# Mutating a nanobody against an Azospirillum GntR-family protein

The target is a GntR C-terminal domain-containing protein from Azospirillum.

Target sequence: MPPSEGPAPDPTVHDGLSAHDWLEAEILSGRLPPGSRIVLDALAERRSVTPSEMREAAIQLSNDGLAFLDAGASLRVAPVSLADLRDLTATRIVVEKEVLRSSILAADADWEARVRAAFGELTAVEALLGDNPRAHLDRWERCNGEFHGALVAACPLRRLMRFNRLLYKQHERYRRLVLVQRTTPRDVHAEHLALFEAAMARDVETACAVLEEHIARTVDMLANGIRDGSWFGAPAGLP

Starting nanobody, numbered sequentially rather than by an antibody scheme: DVQLQASGGGSVQAGGSLRLSCVASQNVSSFNLMGWYRQVPGSQRERVALIFRDKRIYAGSVEGRFTISRDNAKNSIYLQMNNLKPEDSAVYYCRASYGEIYWGQGTQVTVSS

This is the structural model for those sequences.
């Protein structure tokens, strides 16, 4: 295949995105901070869409757990907390282990080809993180999502797959808000390699054990960042 | 360029014990996944025991009977096999990975009833 298409460098981020995808990116990046009010008219004007289109996007994001309607009927970006992160993590471990198990048991040659391709792309971006982690964060998140998505793609349980995608997206928000540490990229690749190897060997027990440890270790790193106040999107008030 | 040398196989009566050793030519603490597989003729290699960070992962058929360990000072991993059964008879291979997968030479374990 020719070189893969990378995102163009552009000061107007998310050109060509739907209102939903743009608003999601603003929430995930922390440009719309946790707990902040989603001011639909201002955002719609900024994107040159109607307030009704922006409202529809925000409602869909509330269904995904990235926004919510507070008691006063104002739309807000979902808050973050250590308690929420721990609950999310425990739930993600339960759901993702089951979709991974089901996927590997149902896996075929197409699944294998997709996983290998996704792992190759993830390996390439992870090799770059040691030098400049922040410069590659968007690409890494895309590749990480494609790899974990490919691993579970053969799971036939459609409702469980939907829950898995929601949990993954909510967890991605925590990763983007809490800085990826410099030494973390090597540890993460080793975990991804172990997961890939177990999946290719159809070793469900090892794959699920590695996945559980992978999710748990990532959460410990994020929890320490929240506890220390070392937020990527919250430099004010930090030492 | 990683070399893995497996040893410690042999013949033993059912209920007996053996200890397998695998010596690496490089620092074993640098591998992200290492352990033991086994193979009987006509079958695929199957996982027996692996070390992944702090976690030890065993095949269900050997859990409680086999123990994997690592000695960084000797660049070695070990498999202590207790209460051996005839179905444990196989060629045992050590494996390590860091970017690539490395296999040792097999060592035969034969358990007679």

All structures and binding outcomes described here are computer predictions, not laboratory measurements.

## Asn32Val

Asn32Val, in the nanobody's CDR1, is predicted to be beneficial. Asn32 rests on target Ala190 and hydrogen bonds to its backbone. Valine gives up the bond but keeps the packing, and nanobody Tyr98 gains a contact with target Arg186. A small nonpolar side chain may suit the alanine's methyl group better than an amide does. This variant becomes the parent sequence.

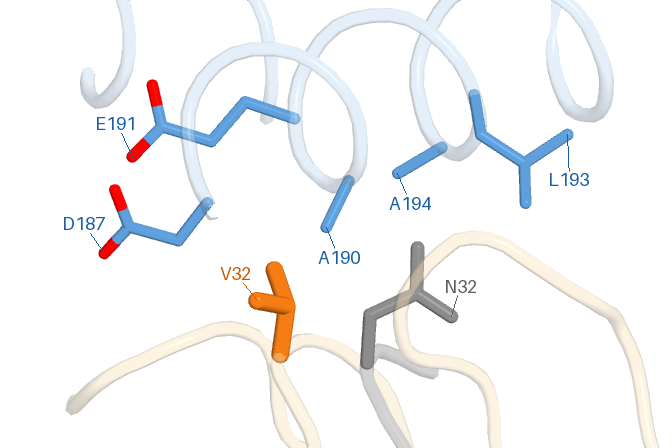
Asn32Val near target Ala190, Glu191 and Ala194, with the old side chain in gray, the new one in orange and target residues in blue. The close-ups each come from a single predicted structure, whose polar contacts are dashed; some don't hold up in repeat predictions, and the text doesn't count them.

## Ile101Val

The CDR3 mutation Ile101Val is predicted to be strongly deleterious. Ile101 lies against target Leu193 and Glu197, and with valine, one carbon smaller, the nanobody cannot be placed with confidence. Thinner packing may be responsible, though the contacts do not show this and the result need not hold in other backgrounds. The parent sequence stays.

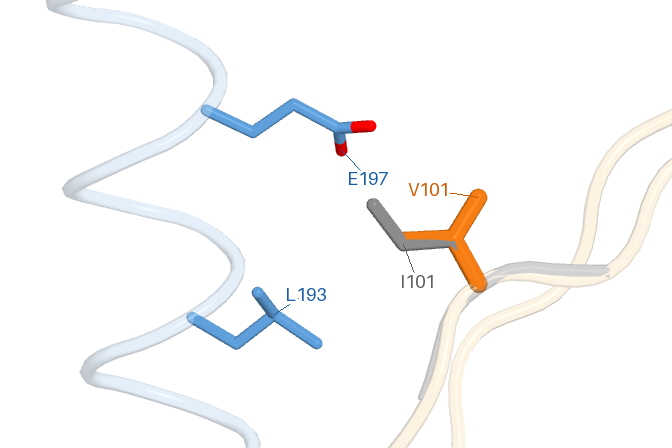
Ile101Val overlaid on the parent pose, beside target Leu193 and Glu197.

## Leu33Glu

With Leu33Glu in CDR1, the nanobody is predicted to bind much better. Leucine and glutamate both only graze target Ala194, and no new salt bridge appears, so the contacts do not explain the gain. The mutation is carried forward.

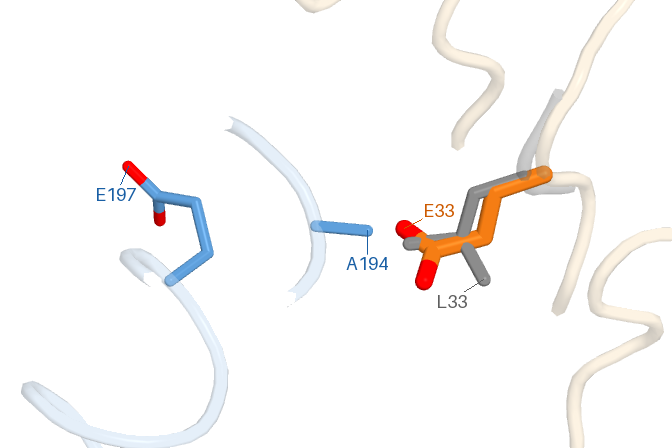
Leu33Glu near target Ala194 and Glu197.

## Ser97Ile and Tyr98Ser

Together, Ser97Ile and Tyr98Ser in CDR3 are predicted to be beneficial. Ser97 hardly reaches target Leu193, whereas isoleucine packs against both Leu193 and Ala194, a nonpolar patch on a helix. Position 98 loses its packing on target Arg186 and now just brushes Asp187 and Ala190.

Elsewhere, nanobody Val32 gains contact with target Glu191, while nanobody Arg53 loses its salt bridge to Asp187 and sits near the like-charged Arg186. Covering the nonpolar patch plausibly outweighs these costs, but neither mutation is tested alone. Both join the parent sequence.

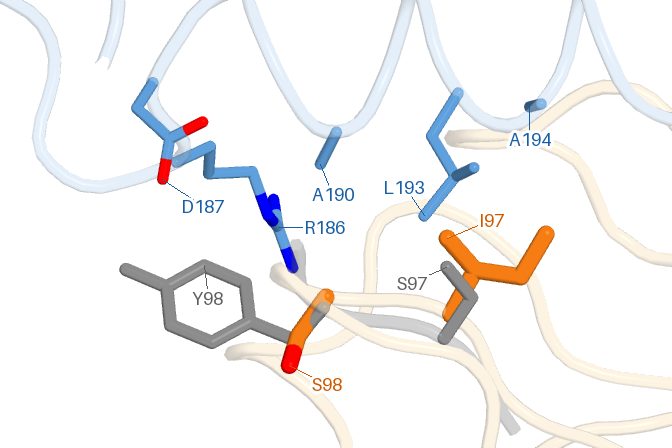
Ser97Ile and Tyr98Ser with target Arg186, Asp187, Ala190, Leu193 and Ala194.

## Phe31Trp and Ser98Ile

The variant combining Phe31Trp in CDR1 with Ser98Ile in CDR3 is predicted to bind far worse. In the parent, Phe31 has no consistent contact with the target, and Ser98 only skims its Asp187 and Ala190. The variant has no reliable pose. Added bulk could disturb either loop, but the contacts do not identify a cause, and both mutations are dropped.

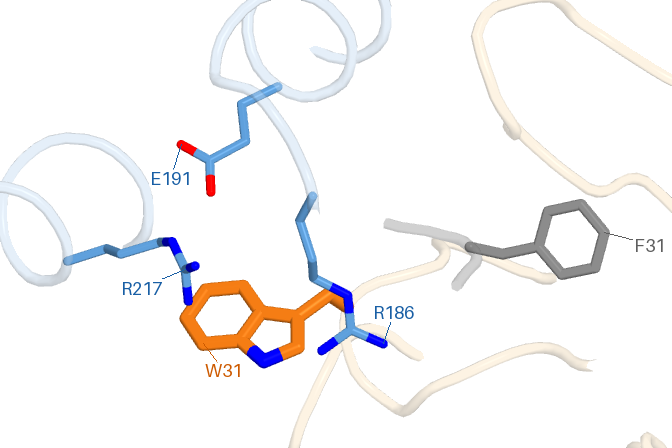
Phe31Trp superimposed on the parent pose, with target Arg186, Glu191 and Arg217.

## Ser30Arg, Val32Glu, Leu50Pro and Arg95Thr

A large loss of binding is predicted for Ser30Arg, Val32Glu, Leu50Pro and Arg95Thr together, and the binding mode becomes uncertain. Ser30 in CDR1 makes no lasting target contact, and Leu50 in CDR2 lightly touches target Thr206.

Val32Glu puts an acid where valine packs on target Ala190 and Glu191, inviting repulsion. Arg95Thr, in CDR3, removes a salt bridge to target Glu197, and proline may distort the backbone at position 50. Any of these could contribute. The parent sequence is unchanged.

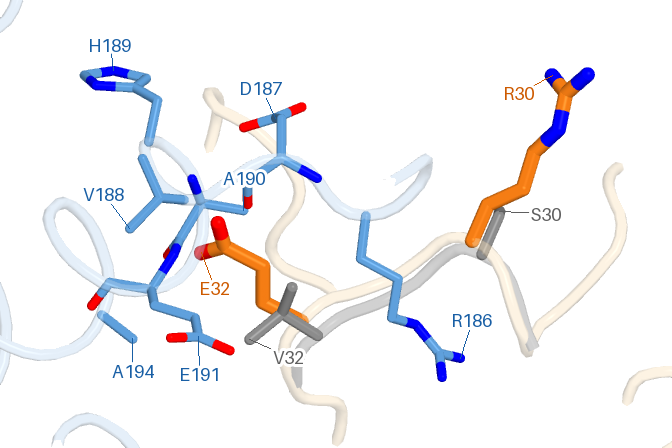
Val32Glu and Ser30Arg laid onto the parent pose, near target Arg186, Asp187, Ala190 and Glu191.

## Asp54Ser, Lys55Arg, Gly99Ser and Ile101Val

This variant, with Asp54Ser and Lys55Arg in CDR2 and Gly99Ser and Ile101Val in CDR3, is predicted to bind better. Lys55 packs on target Ala209 and Glu213. Arginine keeps that packing and, with its broad guanidinium group, adds salt bridges to Glu212 and Glu213, despite approaching the target's positive Lys97. Nanobody Arg53 also regains its bridge to Asp187 and is no longer close to Arg186, while Val32 loses contact with Glu191.

Position 54 has no stable target contact before or after, and position 99 stays at the fringe, by target His189 and Leu193. Val101 packs on Leu193 and Glu197 as isoleucine did, so a mutation predicted to be harmful earlier is accommodated in this background. The added salt bridges are a likely source of the gain, though no mutation can be credited individually. All four enter the parent sequence.

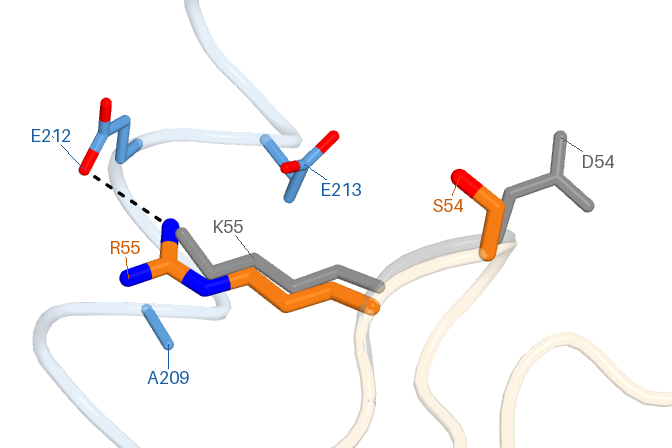
Lys55Arg and Asp54Ser with target Ala209, Glu212 and Glu213.

## Phe52Arg

Phe52Arg in CDR2 is predicted to be highly deleterious. The phenylalanine ring packs against target Ala194 and Val210 and the flanking Glu191 and Glu213. With arginine, no dependable pose emerges. The glutamates might seem to invite a positive charge, but the center of this site is nonpolar and probably prefers a hydrophobic group. Phe52 is retained.

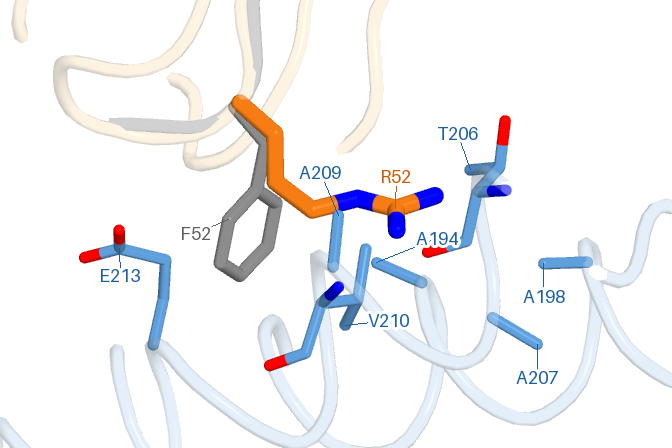
Phe52Arg placed on the parent pose, among target Ala194, Ala209, Val210 and Glu213.

## Ser99Ala

Ser99Ala is predicted to be neutral. Both side chains make only glancing contact with target His189 and Leu193, which suggests that this CDR3 hydroxyl contributes little. The parent sequence keeps serine.

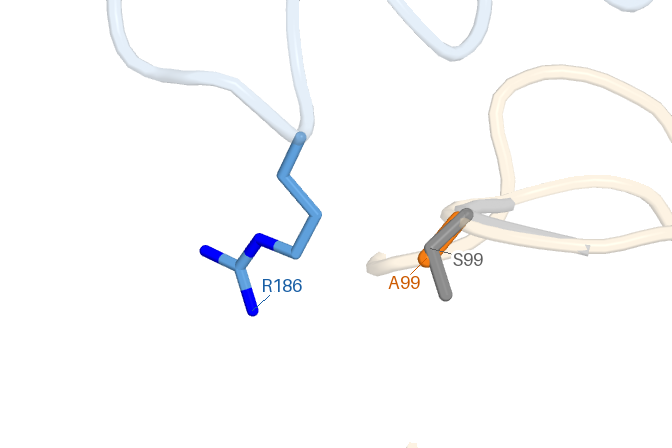
Ser99Ala with target Arg186.

## Arg55Tyr and Tyr58Met

Pairing Arg55Tyr with Tyr58Met in CDR2 gives a variant predicted to bind much worse, with no trustworthy pose. Tyrosine cannot reproduce the salt bridges from Arg55 to target Glu212 and Glu213, whereas Tyr58 has only a faint contact with target Glu205 to lose. The missing charge is the more obvious suspect, although Tyr58 could support the nanobody's own structure. Neither mutation is kept.

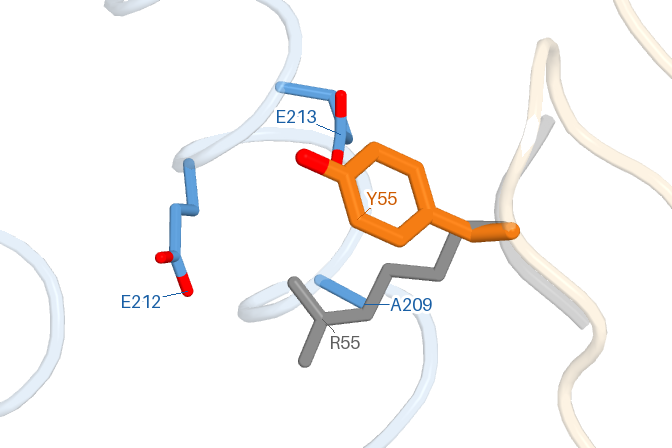
Arg55Tyr overlaid on the parent pose, beside target Ala209, Glu212 and Glu213.

## Phe52Pro, Ile57Val, Arg95Leu and Val101Ile

The combination of Phe52Pro, Ile57Val, Arg95Leu and Val101Ile is predicted to be severely deleterious. Proline removes the ring that covers target Ala194 and Val210. Valine trims Ile57, a CDR2 residue lying on target Glu205, Thr206 and Ala209, and leucine cannot form the salt bridge to Glu197.

Val101Ile restores a residue that earlier parents carry, so it seems the least likely cause. With no credible pose, the effects cannot be separated, and the parent sequence stands.

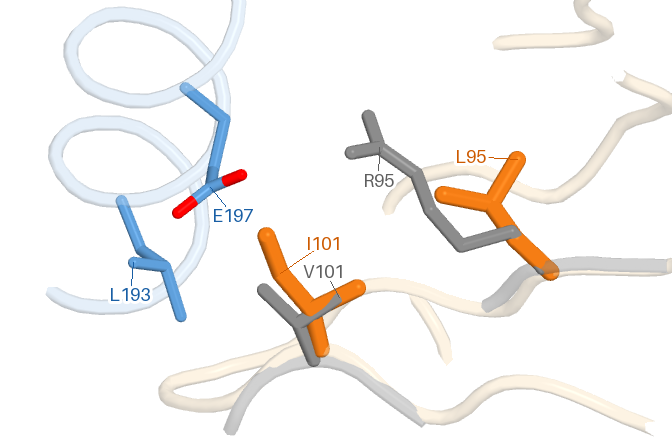
Val101Ile and Arg95Leu superimposed on the parent pose, with target Leu193 and Glu197.

## Arg53Tyr

On its own, Arg53Tyr in CDR2 is predicted to weaken binding sharply. Arg53 forms salt bridges with target Asp187 and Glu191 and packs on Glu191 and Arg217. The tyrosine variant finds no settled position on the target. Pairing with the acids appears to be worth the repulsion from Arg217, and a bulky neutral ring may also fit poorly. Arg53 stays.

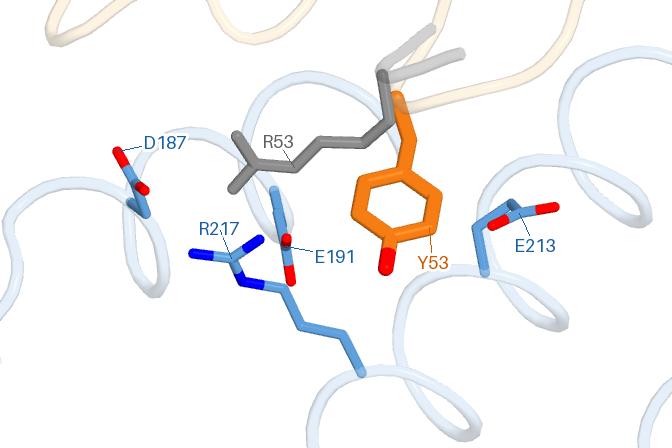
Arg53Tyr laid onto the parent pose, among target Asp187, Glu191, Glu213 and Arg217.

## Leu50Tyr and Ile57Val

Leu50Tyr with Ile57Val is predicted to bind far worse, and the placement is unreliable. Leu50 only just meets target Thr206, while Ile57 packs on that threonine, Glu205 and Ala209. Tyrosine might crowd this part of CDR2, or valine might leave the target helix less well covered. Both mutations are discarded.

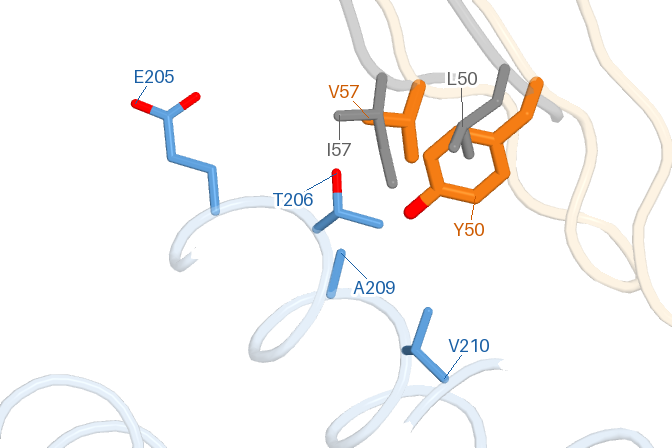
Ile57Val and Leu50Tyr near target Glu205, Thr206, Ala209 and Val210.

## Arg53Glu, Arg55Glu, Arg95Met and Ser99Ile

Introduced together, Arg53Glu, Arg55Glu, Arg95Met and Ser99Ile are predicted to be strongly deleterious, leaving no convincing pose. In the parent, the arginines pair with target Asp187, Glu191, Glu197, Glu212 and Glu213. Reversing the charges at positions 53 and 55 would turn attraction into repulsion, and methionine leaves Glu197 without its partner. This mismatch is a likelier explanation than added bulk at peripheral position 99. The parent sequence is retained.

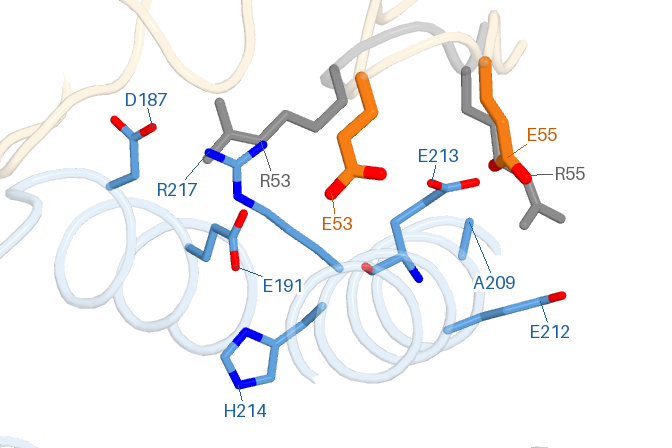
Arg53Glu and Arg55Glu placed on the parent pose, with target Asp187, Glu191, Glu212 and Glu213.

## Phe52His

Much weaker binding is predicted for Phe52His. Histidine keeps a flat ring, but it is smaller and more polar than the phenylalanine covering target Ala194 and Val210, and the variant cannot be docked confidently. As with arginine, the result suggests that this site needs hydrophobic surface, and that aromaticity alone is insufficient. The mutation is not adopted.

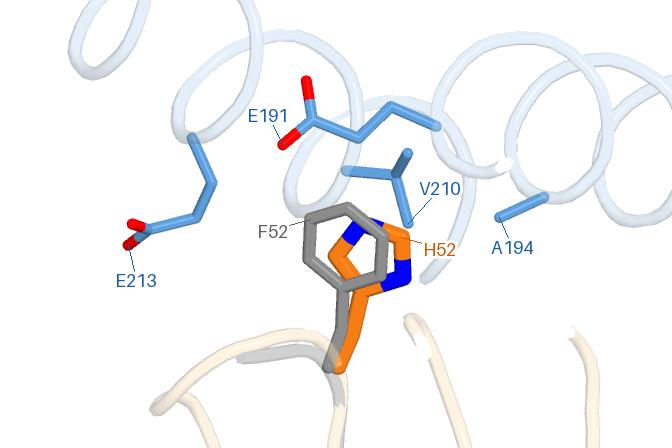
Phe52His overlaid on the parent pose, among target Glu191, Ala194, Val210 and Glu213.

## Arg53Asp, Ile57Val, Arg95Gly and Ser99Arg

The variant carrying Arg53Asp, Ile57Val, Arg95Gly and Ser99Arg is predicted to bind much worse and has no well-defined pose. Aspartate would face target Asp187 and Glu191 with a like charge, glycine abolishes the bridge to Glu197, and valine offers less surface to Thr206 and Ala209. An arginine at the edge of the interface apparently cannot compensate. The parent sequence remains in place.

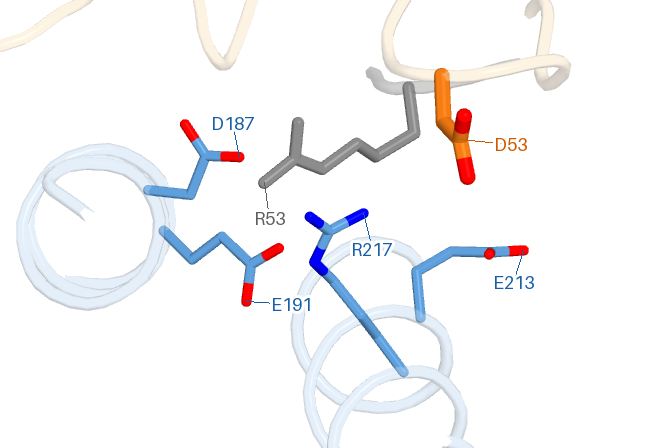
Arg53Asp superimposed on the parent pose, with target Asp187, Glu191, Glu213 and Arg217.

## Phe52Leu, Arg53Ser, Ser98Pro and Ser99Arg

Phe52Leu, Arg53Ser, Ser98Pro and Ser99Arg are jointly predicted to be deleterious, although the nanobody keeps a recognizable pose. Leu52 still packs on target Val210 and Glu213 and adds Ala209, but loses Glu191 and Ala194. Ser53 trades the arginine's salt bridges for hydrogen bonds to Glu213, while Arg99 takes over the pairing with Asp187. Pro98, like serine, makes only light contact.

Nanobody Val32 and Leu50 also gain packing on target Glu191 and Thr206, respectively. These substitute contacts may soften the loss without fully replacing Phe52 and Arg53. The variant is set aside.

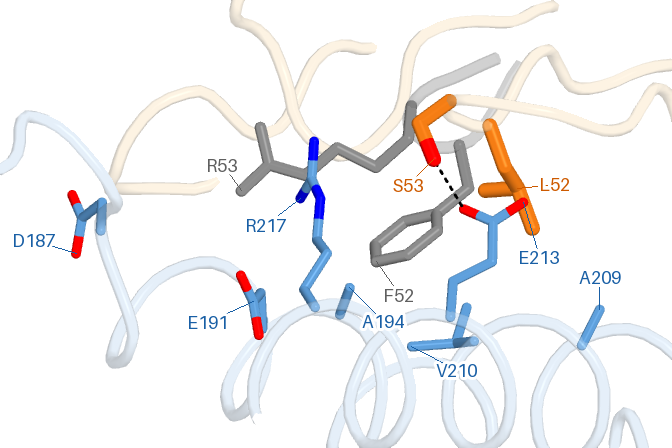
Phe52Leu and Arg53Ser with target Asp187, Glu191, Ala194, Ala209, Val210 and Glu213.

## What the predictions favor

The best design carries Asn32Val, Leu33Glu, Asp54Ser, Lys55Arg, Ser97Ile, Tyr98Ser, Gly99Ser and Ile101Val. It is predicted to bind far better than the starting nanobody, with a confidently modelled interface.

Final sequence: DVQLQASGGGSVQAGGSLRLSCVASQNVSSFVEMGWYRQVPGSQRERVALIFRSRRIYAGSVEGRFTISRDNAKNSIYLQMNNLKPEDSAVYYCRAISSEVYWGQGTQVTVSS

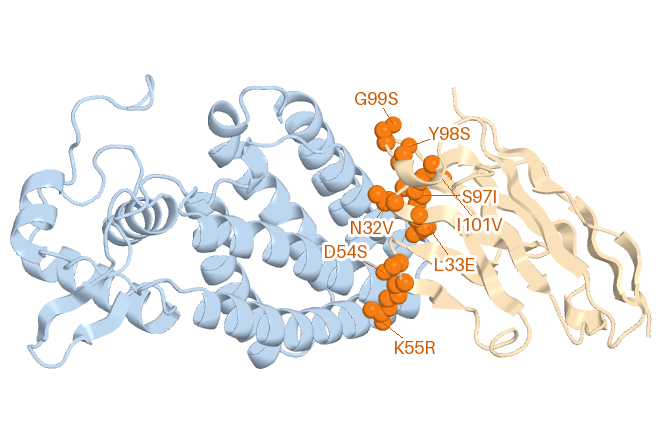
The final complex, with the target in pale blue, the nanobody in pale orange and side chains that differ from the start as orange spheres.

This largely helical site mixes nonpolar patches with many acidic residues. On the nonpolar patches, the predictions favor hydrophobic nanobody side chains: Phe52 on target Ala194 and Val210, Val32 on Ala190, Ile97 on Leu193 and Ala194, and Ile57 on Thr206 and Ala209. Position 101 covers Leu193 and Glu197, with valine's suitability depending on the background. Glu33 is also favored, for reasons the contacts do not reveal.

Opposite the acids, the predictions favor nanobody arginines: Arg53 for target Asp187 and Glu191, Arg55 for Glu212 and Glu213, and Arg95 for Glu197. Framework Arg47, which is never mutated, pairs with Asp203 and Glu205 and hydrogen bonds to Thr206.

The clearest things to avoid are a polar or charged residue at position 52 and tyrosine at position 53. Removing the positive charge at 55 or 95, shortening Ile57 and replacing Leu50 also accompany large predicted losses, though only in combination with other mutations. Position 99 accepts serine and alanine about equally.